The target is a bacterial protein with a 2Fe-2S ferredoxin-type domain, a small fold that typically carries electrons on an iron-sulfur cluster. Its site consists of a loop rich in glycine and cysteine, flanked by helices that mix acidic and hydrophobic side chains.

Target sequence: MPQVHWIMSNGDRVSDDVNDGTNLMDAAQMNGIPGVAGECGGCLSCATCHVYVDEAWLAACPPMDEVENAMLDIVIAPRQSGSRLSCQLIASAVLDGIVLHVPD

The binder is an antibody Fv, starting from: VH: EVQLVQSGAEVKKPGSSVKVSCKASGGSFSNYAVLWVRQAPGQGLEWMGGIVPIHGLTNYAQKFQGRVTITADESTSTAYMELSSLRSEDTAVYYCARPLDDPDDNLIWGQGTLVTVSS VL: NFMLTQPHSVSESPGKTVTISCTRSSGDGDVPPGYWYQQRPGSAPTTVIYRYKERPSGVPDRFSGSIDSSSNSASLTISGLKTEDEADYYCQSNDYSKYLMVFGGGTKLTVL

Modelled complex:
């Protein structure tokens, strides 16, 4: 089971072992992570599942598709080079230990 | 508080089109998806598609691909769902829904619009 | 794509507890459903659970959500049943790889 780490804007840390195939937005919600919403509602609601992937993990993430890229231009928190929609990141051996920073 | 108010009931003939409106008030509009869900009499909820108004990005359920068009007008805070080539099985209540403003990200629903397709 | 399976109906007496199940079929993203809606006859649906276990303002704490990741299922539990709880209940999940919403078929709750 891949391990996932969330770092909140206040510095608090939450870690969990996540089943393979689980998207990291759902994993955050199951762990009660504030600021990672799930109102992506099939059409992505203002990209409320936005996270910053830690620099050490950027290369491990799959490339974003055209829809994700467009949605990242309208996220409430500033878009950065590490910005991803966490619903597009899937728990797998490749991401075991991934660090996600939750926007404020 | 965010509210969604939909246009009134319509009676349509087979082969025609219907356009249902969904006006938002009491919150931000452009950054939140507007989703469309229908419910045929005695049936469950069926997702049709949605739009994020600020960039016009749409996604449609495969069943409705080619017949549904969802649009939004940011200046009036109104979303629209147009369904073409109507059939009797398109008789349903059509709902819009959208997330509440952050941090409450649950869905709120419009009151529904009954569309009856009959000859 | 995946499907969400609910029992067609459940019934229970006032004051008792009922649990409504929702099971996701195998497929991409094996996660339990995170959302529940109540729909009374003639009314629009309303949210009773979001984000797996959160209740919107105004939803009584006798409504609770739970998940079982090993069976890929979620449950809505209603304790202290009241006649006003008689409604249809829908679970919902998303397929984020295809940007789709999926609803369960619905469960009619009868309070006898």
């Amino acid at each position: 089971m891949p391990q996932v780490h969330w770092i909140m804007s206040n510095g608090d840390r939450v870690s969990d072992d996540v089943n393979d195939g689980t998207n990291l937005m759902d994993a955050a919600q199951m762990n009660g992570i504030p600021g990672v919403a799930g109102e992506c509602g099939g059409c992505l609601s203002c990209a409320t599942c936005h996270v910053y992937v830690d620099e050490a993990w950027l290369a491990a993430c799959p490339p974003m598709d055209e829809v994700e890229n467009a949605m990242l231009d309208i996220v409430i928190a500033p878009r950065q080079s590490g910005s991803r929609l966490s619903c597009q990141l899937i728990a797998s051996a490749v991401l075991d230990g991934i660090v996600l920073h939750v926007p404020d | 508080e965010v509210q969604l108010v939909q246009s009134g009931a319509e009676v349509k003939k087979p082969g025609s089109s219907v356009k249902v409106s969904c006006k938002a008030s009491g919150g931000s509009f452009s950054n939140y998806a507007v989703l469309w869900v229908r419910q045929a009499p005695g049936q469950g909820l069926e997702w049709m598609g949605g739009i994020v108004p600020i960039h016009g990005l749409t996604n449609y359920a495969q069943k409705f691909q080619g017949r549904v068009t969802i649009t939004a007008d940011e200046s009036t805070s109104t979303a629209y769902m147009e369904l073409s080539s109507l059939r009797s099985e398109d008789t349903a209540v059509y709902y819009c829904a959208r997330p509440l403003d952050d941090p409450d990200d649950n869905l709120i629903w419009g009151q529904g619009t009954l569309v009856t397709v009959s000859s | 794509n995946f499907m969400l399976t609910q029992p067609h109906s459940v019934s229970e007496s006032p004051g008792k507890t009922v649990t409504i199940s929702c099971t996701r079929s195998s497929g991409d993203g094996d996660v339990p459903p995170g959302y529940w809606y109540q729909q009374r006859p003639g009314s629009a649906p309303t949210t009773v659970i979001y984000r797996y276990k959160e209740r919107p303002s105004g939803v009584p704490d006798r409504f609770s959500g739970s998940i079982d990741s090993s069976s890929n299922s979620a449950s809505l539990t209603i304790s202290g049943l009241k006649t006003e709880d008689e409604a249809d209940y829908y679970c919902q999940s998303n397929d984020y790889s295809k940007y789709l919403m999926v609803f369960g078929g619905g469960t009619k709750l009868t309070v006898l």

Numbering runs sequentially along each chain, not by an antibody scheme. Binder residues are labelled heavy-chain or light-chain, and all others are the target's. Every structure, gain, loss and tie here is computed rather than measured.

## Mutant 1

In this binder, heavy-chain Val52Met with light-chain Arg51Glu and Met101His is predicted to reduce binding sharply. The original residues touch Met71, Gln29 and Gly41 respectively, and the arginine also hydrogen-bonds to the backbone of Ile33 and Val36. Glutamate cannot donate such bonds, but the mutant has no reliable modelled pose, so the cause is uncertain.

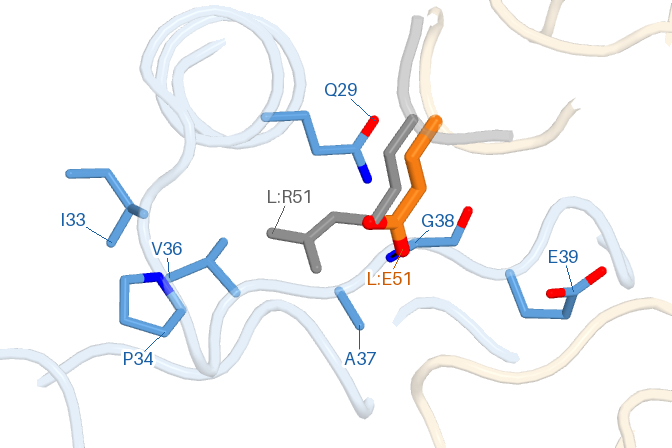
Light-chain Arg51Glu near Gln29, Ile33 and Val36, with the old side chain gray, the new one orange and target residues blue. Each close-up shows one of several predicted models, with close polar atoms joined by dashes; the discussion ignores those that don't recur across predictions.

## Mutant 2

The computed binding call for heavy-chain His55Tyr is essentially no change. Histidine rests against Ile74, and tyrosine keeps that contact while reaching Asp73. The extra reach apparently adds little.

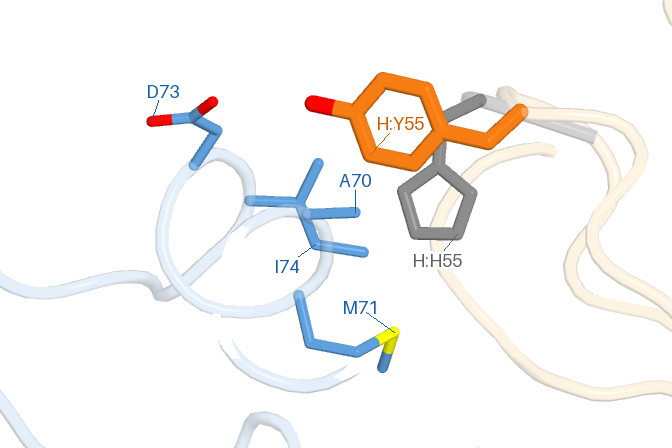
Heavy-chain His55Tyr beside Asp73 and Ile74.

## Mutant 3

Heavy-chain Ile51Pro with light-chain Arg51Lys and Tyr96Phe is a predicted step back from the starting design. The isoleucine only grazes Cys43, but proline could distort its strand. The light-chain edits alter groups that hydrogen-bond to the backbone of Ile33, Val36 and Gly38. Without a dependable pose, any of the three could be responsible.

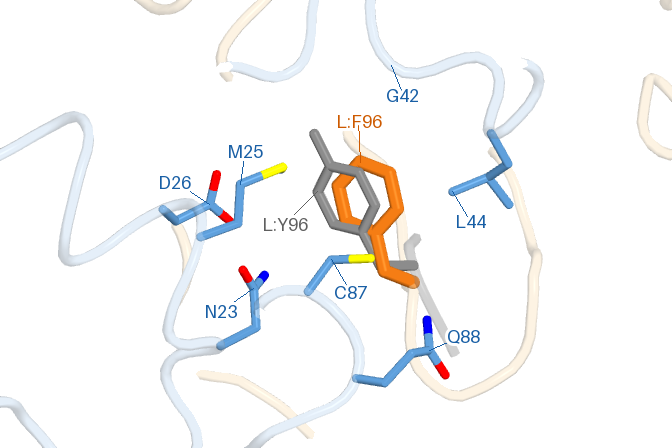
Light-chain Tyr96Phe among Met25, Cys87 and Gln88.

## Mutant 4

Together, heavy-chain Asn31Arg and light-chain Tyr52Phe boost predicted binding, and both carry forward. Where asparagine skims Ser45 and Cys46, the longer arginine reaches Ile74 and hydrogen-bonds to its backbone. Phenylalanine gives up a hydrogen bond to Asp26 but still lies against Asp26, Gln29 and Met30, suggesting that the ring matters more than the hydroxyl. Heavy-chain Asp105 also gains a bond to the Cys40 backbone. Neither edit can take sole credit.

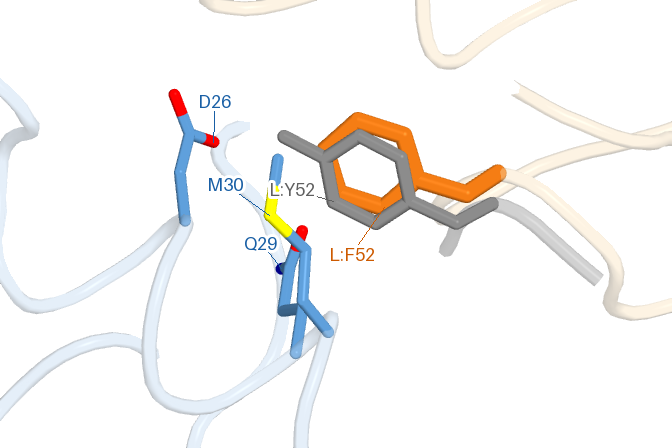
Light-chain Tyr52Phe against Asp26, Gln29 and Met30.

## Mutant 5

For heavy-chain Leu35Ile and Gly50Leu, the binding prediction is a loss. The original leucine contacts Gly41, and the glycine sits just within reach of Leu44. Added bulk may crowd this target loop, though the mutant cannot be placed with confidence.

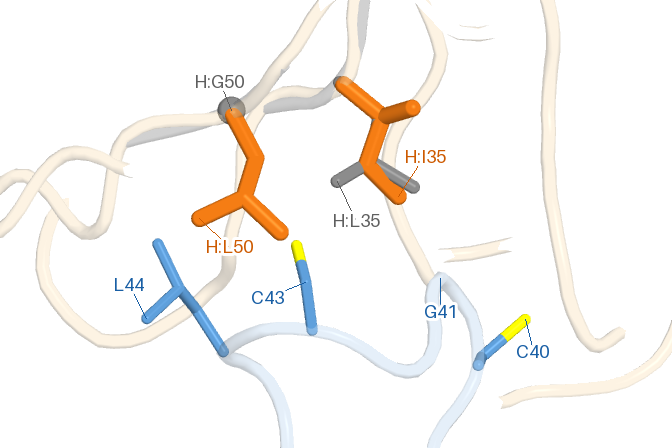
Heavy-chain Leu35Ile and Gly50Leu, overlaid on the earlier design's pose, near Gly41, Cys43 and Leu44.

## Mutant 6

Light-chain Gly29Phe, Tyr99His and Met101Ser are modelled as level with the best design so far. Histidine loses tyrosine's hydrogen bond to Gln88, but keeps the one to Asp65 and adds one to the Cys43 backbone, perhaps an even trade. Phenylalanine, like the glycine before it, hardly meets Gly21, and serine retains only a trace of methionine's contact with Gly41.

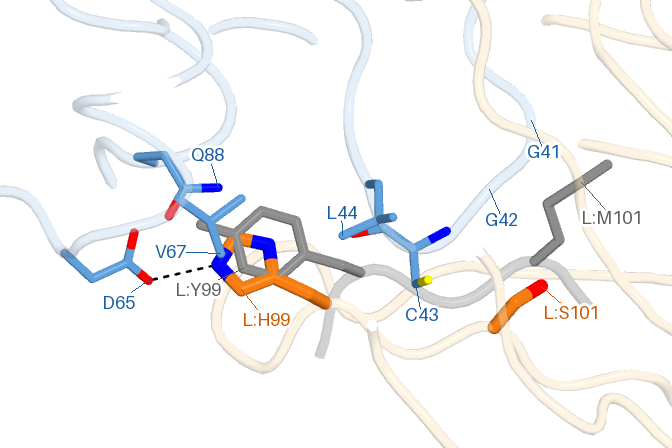
Light-chain Tyr99His and Met101Ser with Gly41, Cys43, Asp65 and Gln88.

## Mutant 7

In this binder, heavy-chain Leu57Met and Leu107Ala are not expected to alter binding much. Flexible methionine settles onto Val67 and Ala70, which leucine only brushes, while alanine gives up a contact with Cys40. The two effects may cancel, or both may be small.

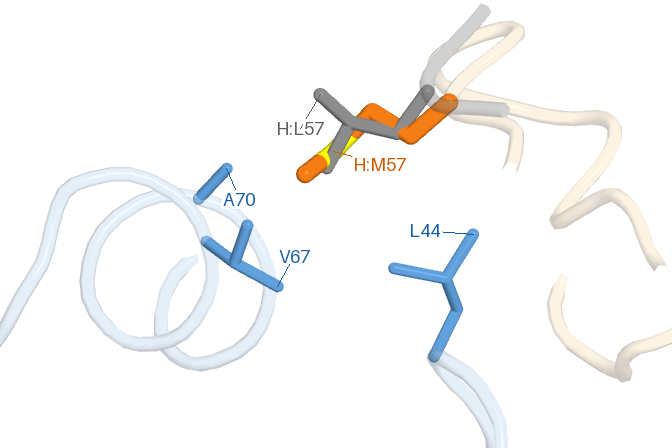
Heavy-chain Leu57Met near Leu44, Val67 and Ala70.

## Mutant 8

The computed call for light-chain Val31Ser is a gain in binding, and the edit is kept. Valine presses against Asp26 and Met30. Serine lets go of Met30 but hydrogen-bonds to Asp26, and a hydroxyl probably suits that carboxylate better than a hydrocarbon does. Next door, light-chain Asp30 gains a backbone-to-backbone bond with Gly21, although heavy-chain Asp105 loses its bond to Cys40.

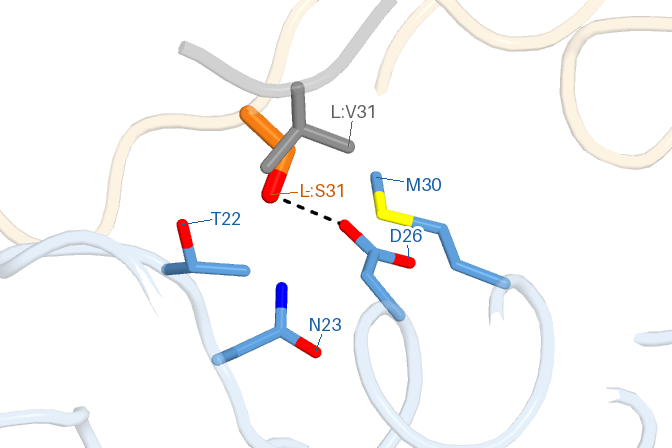
Light-chain Val31Ser beside Asp26 and Met30.

## Mutant 9

Light-chain Asn94Tyr, Tyr99Gly and Met101Ile are predicted to fall far behind the best design so far. Glycine removes a ring that contacts Leu44 and Val67 and hydrogen-bonds to Asp65 and Gln88, plausibly the main cost. The new tyrosine meets Cys40 and Gly41 in place of Gly42, and isoleucine loses methionine's hold on Gly41. Two bonds from the light-chain backbone, to Gly21 and Gln88, also disappear.

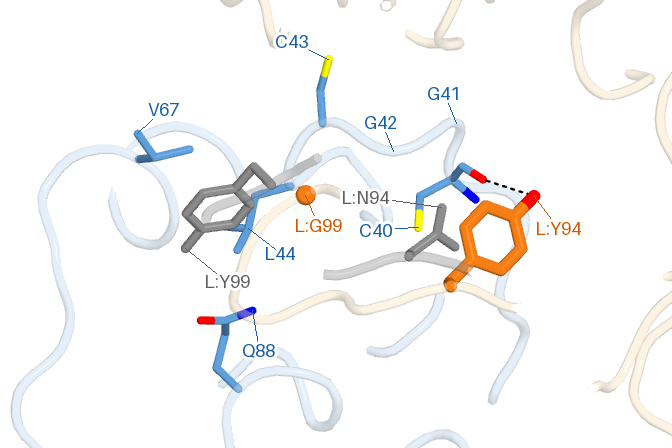
Light-chain Tyr99Gly and Asn94Tyr with Cys40, Gly41, Leu44, Val67 and Gln88.

## Mutant 10

Here, light-chain Asn94Asp and Tyr99Phe reduce predicted binding. Phenylalanine preserves most of the ring's packing, but has no hydroxyl to bond with Asp65 and Gln88. Aspartate adds contact with Gly41 while bringing negative charge to an acidic target, and heavy-chain Asp105 now sits near the like-charged Glu39. Lost bonds and repulsion could both contribute.

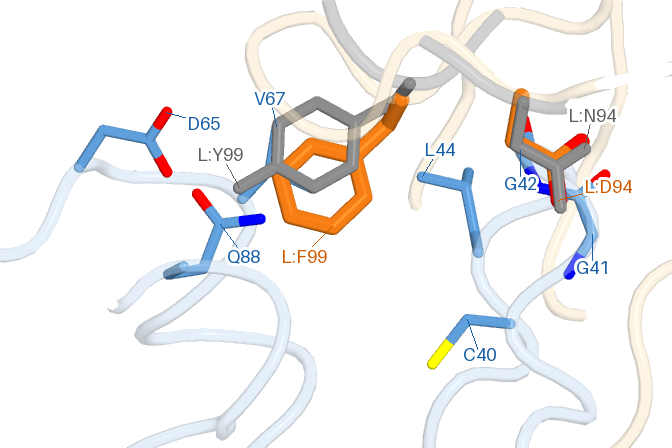
Light-chain Tyr99Phe and Asn94Asp with Gly41, Gly42, Asp65 and Gln88.

## Mutant 11

The modelled binding call for heavy-chain Pro99Lys with light-chain Tyr99Trp is no real change. Lysine loosens proline's contact with Glu39 and forms no salt bridge. Tryptophan drops the hydrogen bond to Gln88 but keeps the one to Asp65 and spreads onto Glu68 and Cys87, which may compensate.

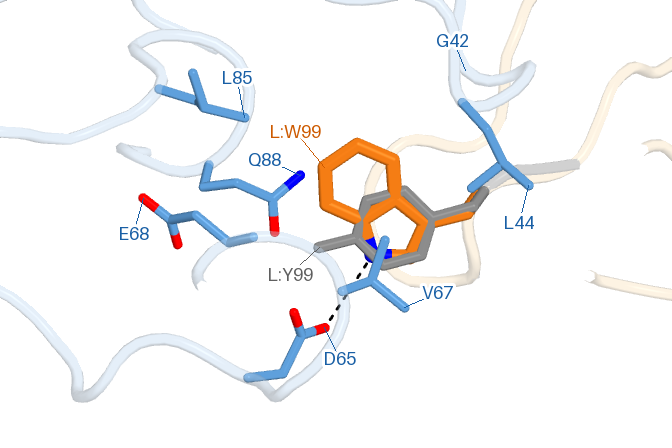
Light-chain Tyr99Trp among Asp65, Val67, Glu68 and Gln88.

## Mutant 12

Heavy-chain Pro99Leu with light-chain Tyr96Thr and Leu100Tyr gives a predicted tie with the best design so far. Threonine sheds the ring's contacts with Asn23, Met25 and Cys87, but its backbone still bonds to Gln88. The new leucine touches Ser45 instead of Glu39, and light-chain position 100 remains at the fringe of Cys43. The contacts do not explain why the lost packing is tolerated.

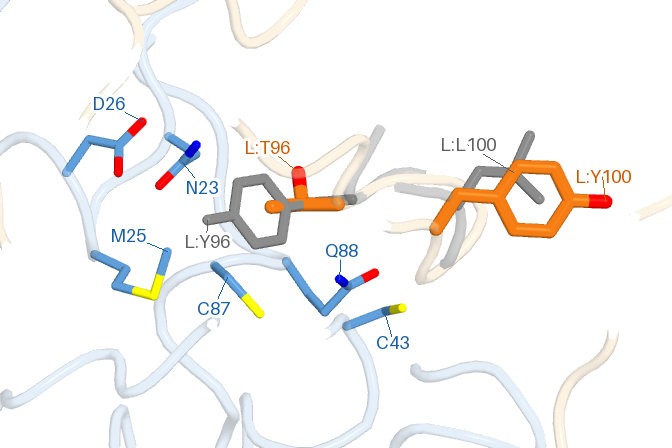
Light-chain Tyr96Thr and Leu100Tyr near Met25, Cys43, Cys87 and Gln88.

## Mutant 13

On its own, heavy-chain Gly50Leu is computed to weaken binding. Leucine packs against Cys43 and Leu44, where glycine makes almost no contact, so the contacts alone do not account for the loss. A bulky side chain may strain a tight space, which would also fit mutant 5.

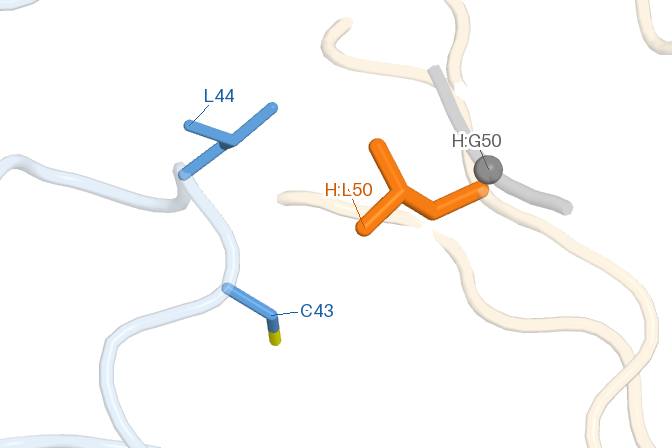
Heavy-chain Gly50Leu beside Cys43 and Leu44.

## Mutant 14

For heavy-chain His55Trp with light-chain Phe52Asn, the binding prediction is a loss. Tryptophan touches Asp73 and Ile74, as tyrosine does without effect in mutant 2. Suspicion therefore falls on asparagine, which abandons the ring's contacts with Asp26 and Met30. Neighbouring light-chain Arg51 also slips off Gln29.

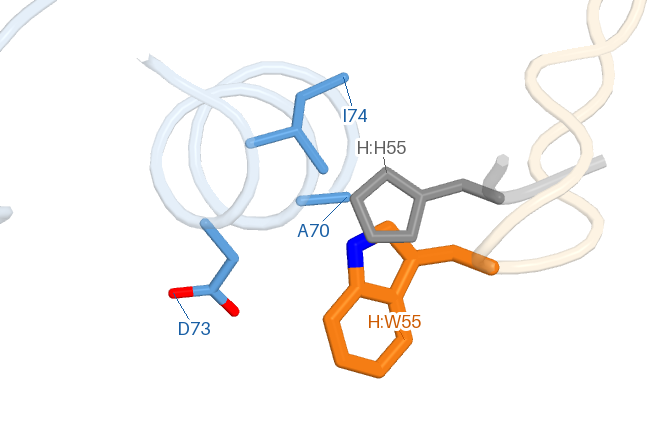
Heavy-chain His55Trp near Ala70, Asp73 and Ile74.

## Mutant 15

Light-chain Met101Ser alone is modelled as roughly equal to the best design so far. Methionine's packing against Gly41 gives way to a hydrogen bond with the Cys43 backbone. This stretch of target loop seems to accept either kind of partner.

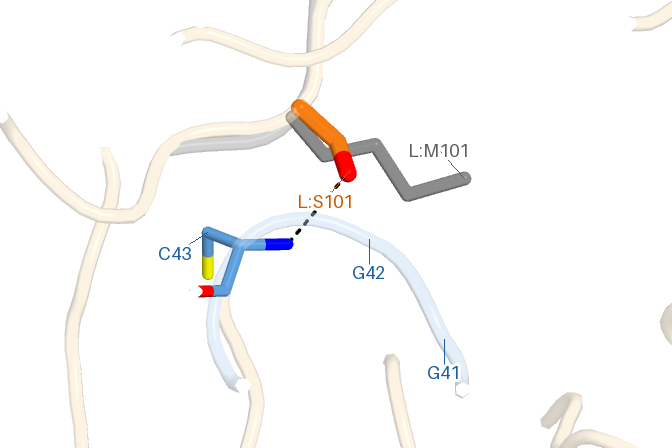
Light-chain Met101Ser alongside Gly41, Gly42 and Cys43.

## Mutant 16

In this binder, heavy-chain Arg31Phe with light-chain Phe52Asn and Tyr96Ala greatly reduces predicted binding. Phenylalanine cannot make arginine's bond to the Ile74 backbone, asparagine leaves Asp26 and Met30, and alanine loses Asn23 and Met25 while keeping Cys87 and Gln88. Weakening three patches at once probably explains the size of the drop.

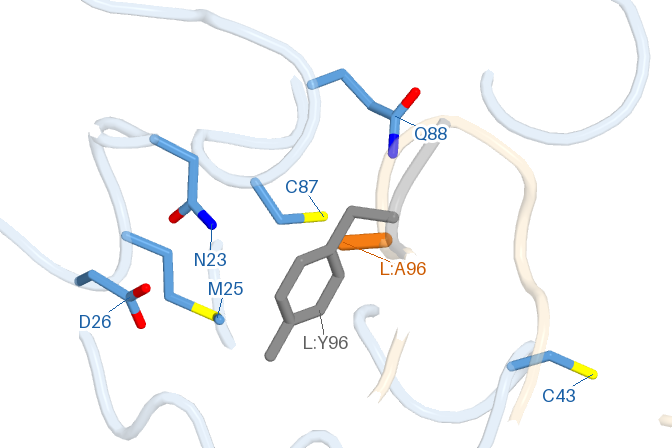
Light-chain Tyr96Ala among Asn23, Met25, Cys87 and Gln88.

## Mutant 17

The computed call for heavy-chain Leu107Glu with light-chain Tyr99Trp is little or no change in binding. The leucine only grazes Gly41, and glutamate finds no lasting partner. Tryptophan again bonds to Asp65 and covers Val67, Glu68, Cys87 and Gln88, so it looks like a workable substitute for tyrosine.

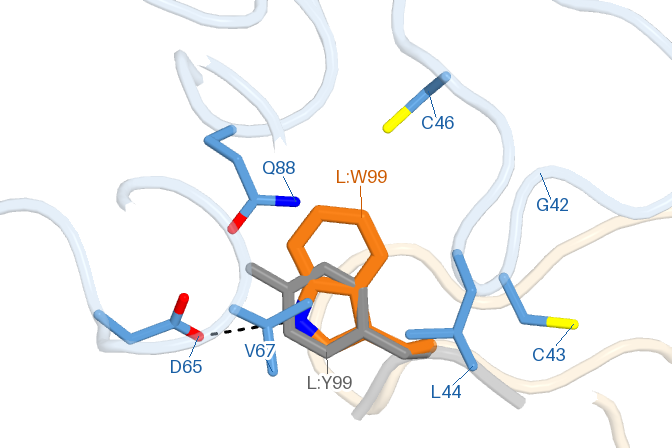
Light-chain Tyr99Trp with Leu44, Asp65, Val67 and Gln88.

## Mutant 18

Heavy-chain His55Leu and Asn106Asp with light-chain Asp30Asn are a predicted improvement on the best design so far, and all three are kept. Leucine extends histidine's contact with Ile74 across Ala70 and Met71, a hydrophobic patch suited to an aliphatic side chain. The new asparagine keeps the backbone bond with Gly21 and adds bonds to Thr22 and the Asp20 backbone, perhaps because a neutral amide approaches Asp20 more easily. Heavy-chain position 106 has no consistent contact before or after. The individual contributions cannot be separated.

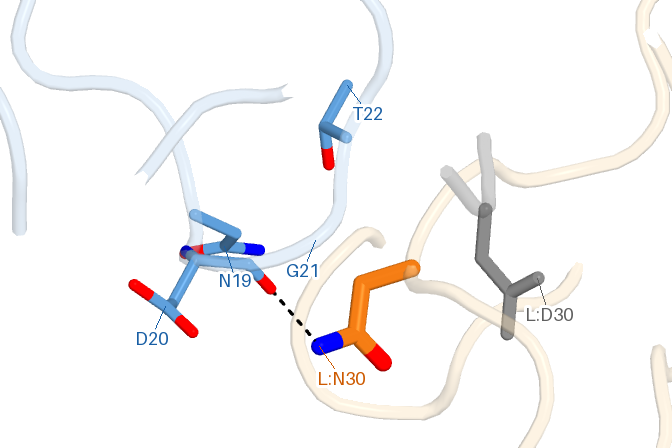
Light-chain Asp30Asn near Asp20, Gly21 and Thr22, with the old binder overlaid on the new pose.

## The final design

Mutant 18 is the best overall and is predicted to bind far better than the start. It carries heavy-chain Asn31Arg, His55Leu and Asn106Asp, and light-chain Asp30Asn, Val31Ser and Tyr52Phe.

Final sequence: VH: EVQLVQSGAEVKKPGSSVKVSCKASGGSFSRYAVLWVRQAPGQGLEWMGGIVPILGLTNYAQKFQGRVTITADESTSTAYMELSSLRSEDTAVYYCARPLDDPDDDLIWGQGTLVTVSS VL: NFMLTQPHSVSESPGKTVTISCTRSSGDGNSPPGYWYQQRPGSAPTTVIYRFKERPSGVPDRFSGSIDSSSNSASLTISGLKTEDEADYYCQSNDYSKYLMVFGGGTKLTVL

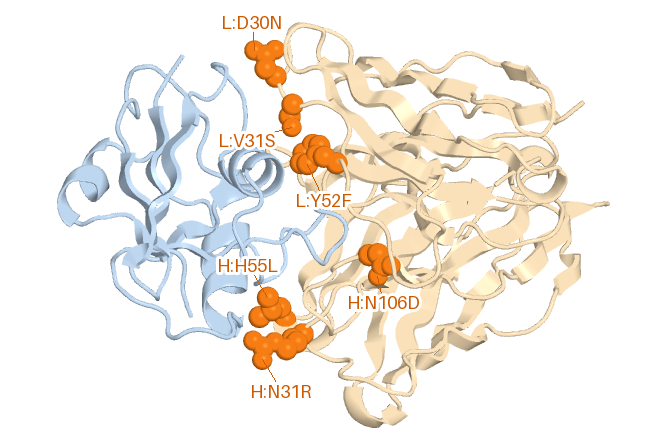
The final complex, with the target pale blue, the binder pale orange and side chains that differ from the start as orange spheres.

## What this target wants

On the light chain, the predictions favor small, neutral hydrogen-bonding side chains at positions 30 and 31, facing Asp20 through Asp26, and an aromatic ring at position 52 over Met30. Light-chain position 99 appears to need a ring that can donate a hydrogen bond to Asp65, as tyrosine, histidine and tryptophan do. Light-chain Tyr96 makes broad contacts around Met25 and Cys87, though threonine is tolerated in one combination.

On the heavy chain, they favor aliphatic side chains at positions 52, 54, 55 and 57 along the helix from Val67 to Ile74, with arginine at position 31 reaching the Ile74 backbone. Heavy-chain Asp105 and light-chain Asn94 hold the central loop through its backbone.

The clearest thing to avoid is leucine's bulk at heavy-chain position 50. Removing the ring at light-chain 52, removing the donor at light-chain 99, and replacing light-chain Arg51 or Asn94 also accompany predicted losses, although each is seen only alongside other edits.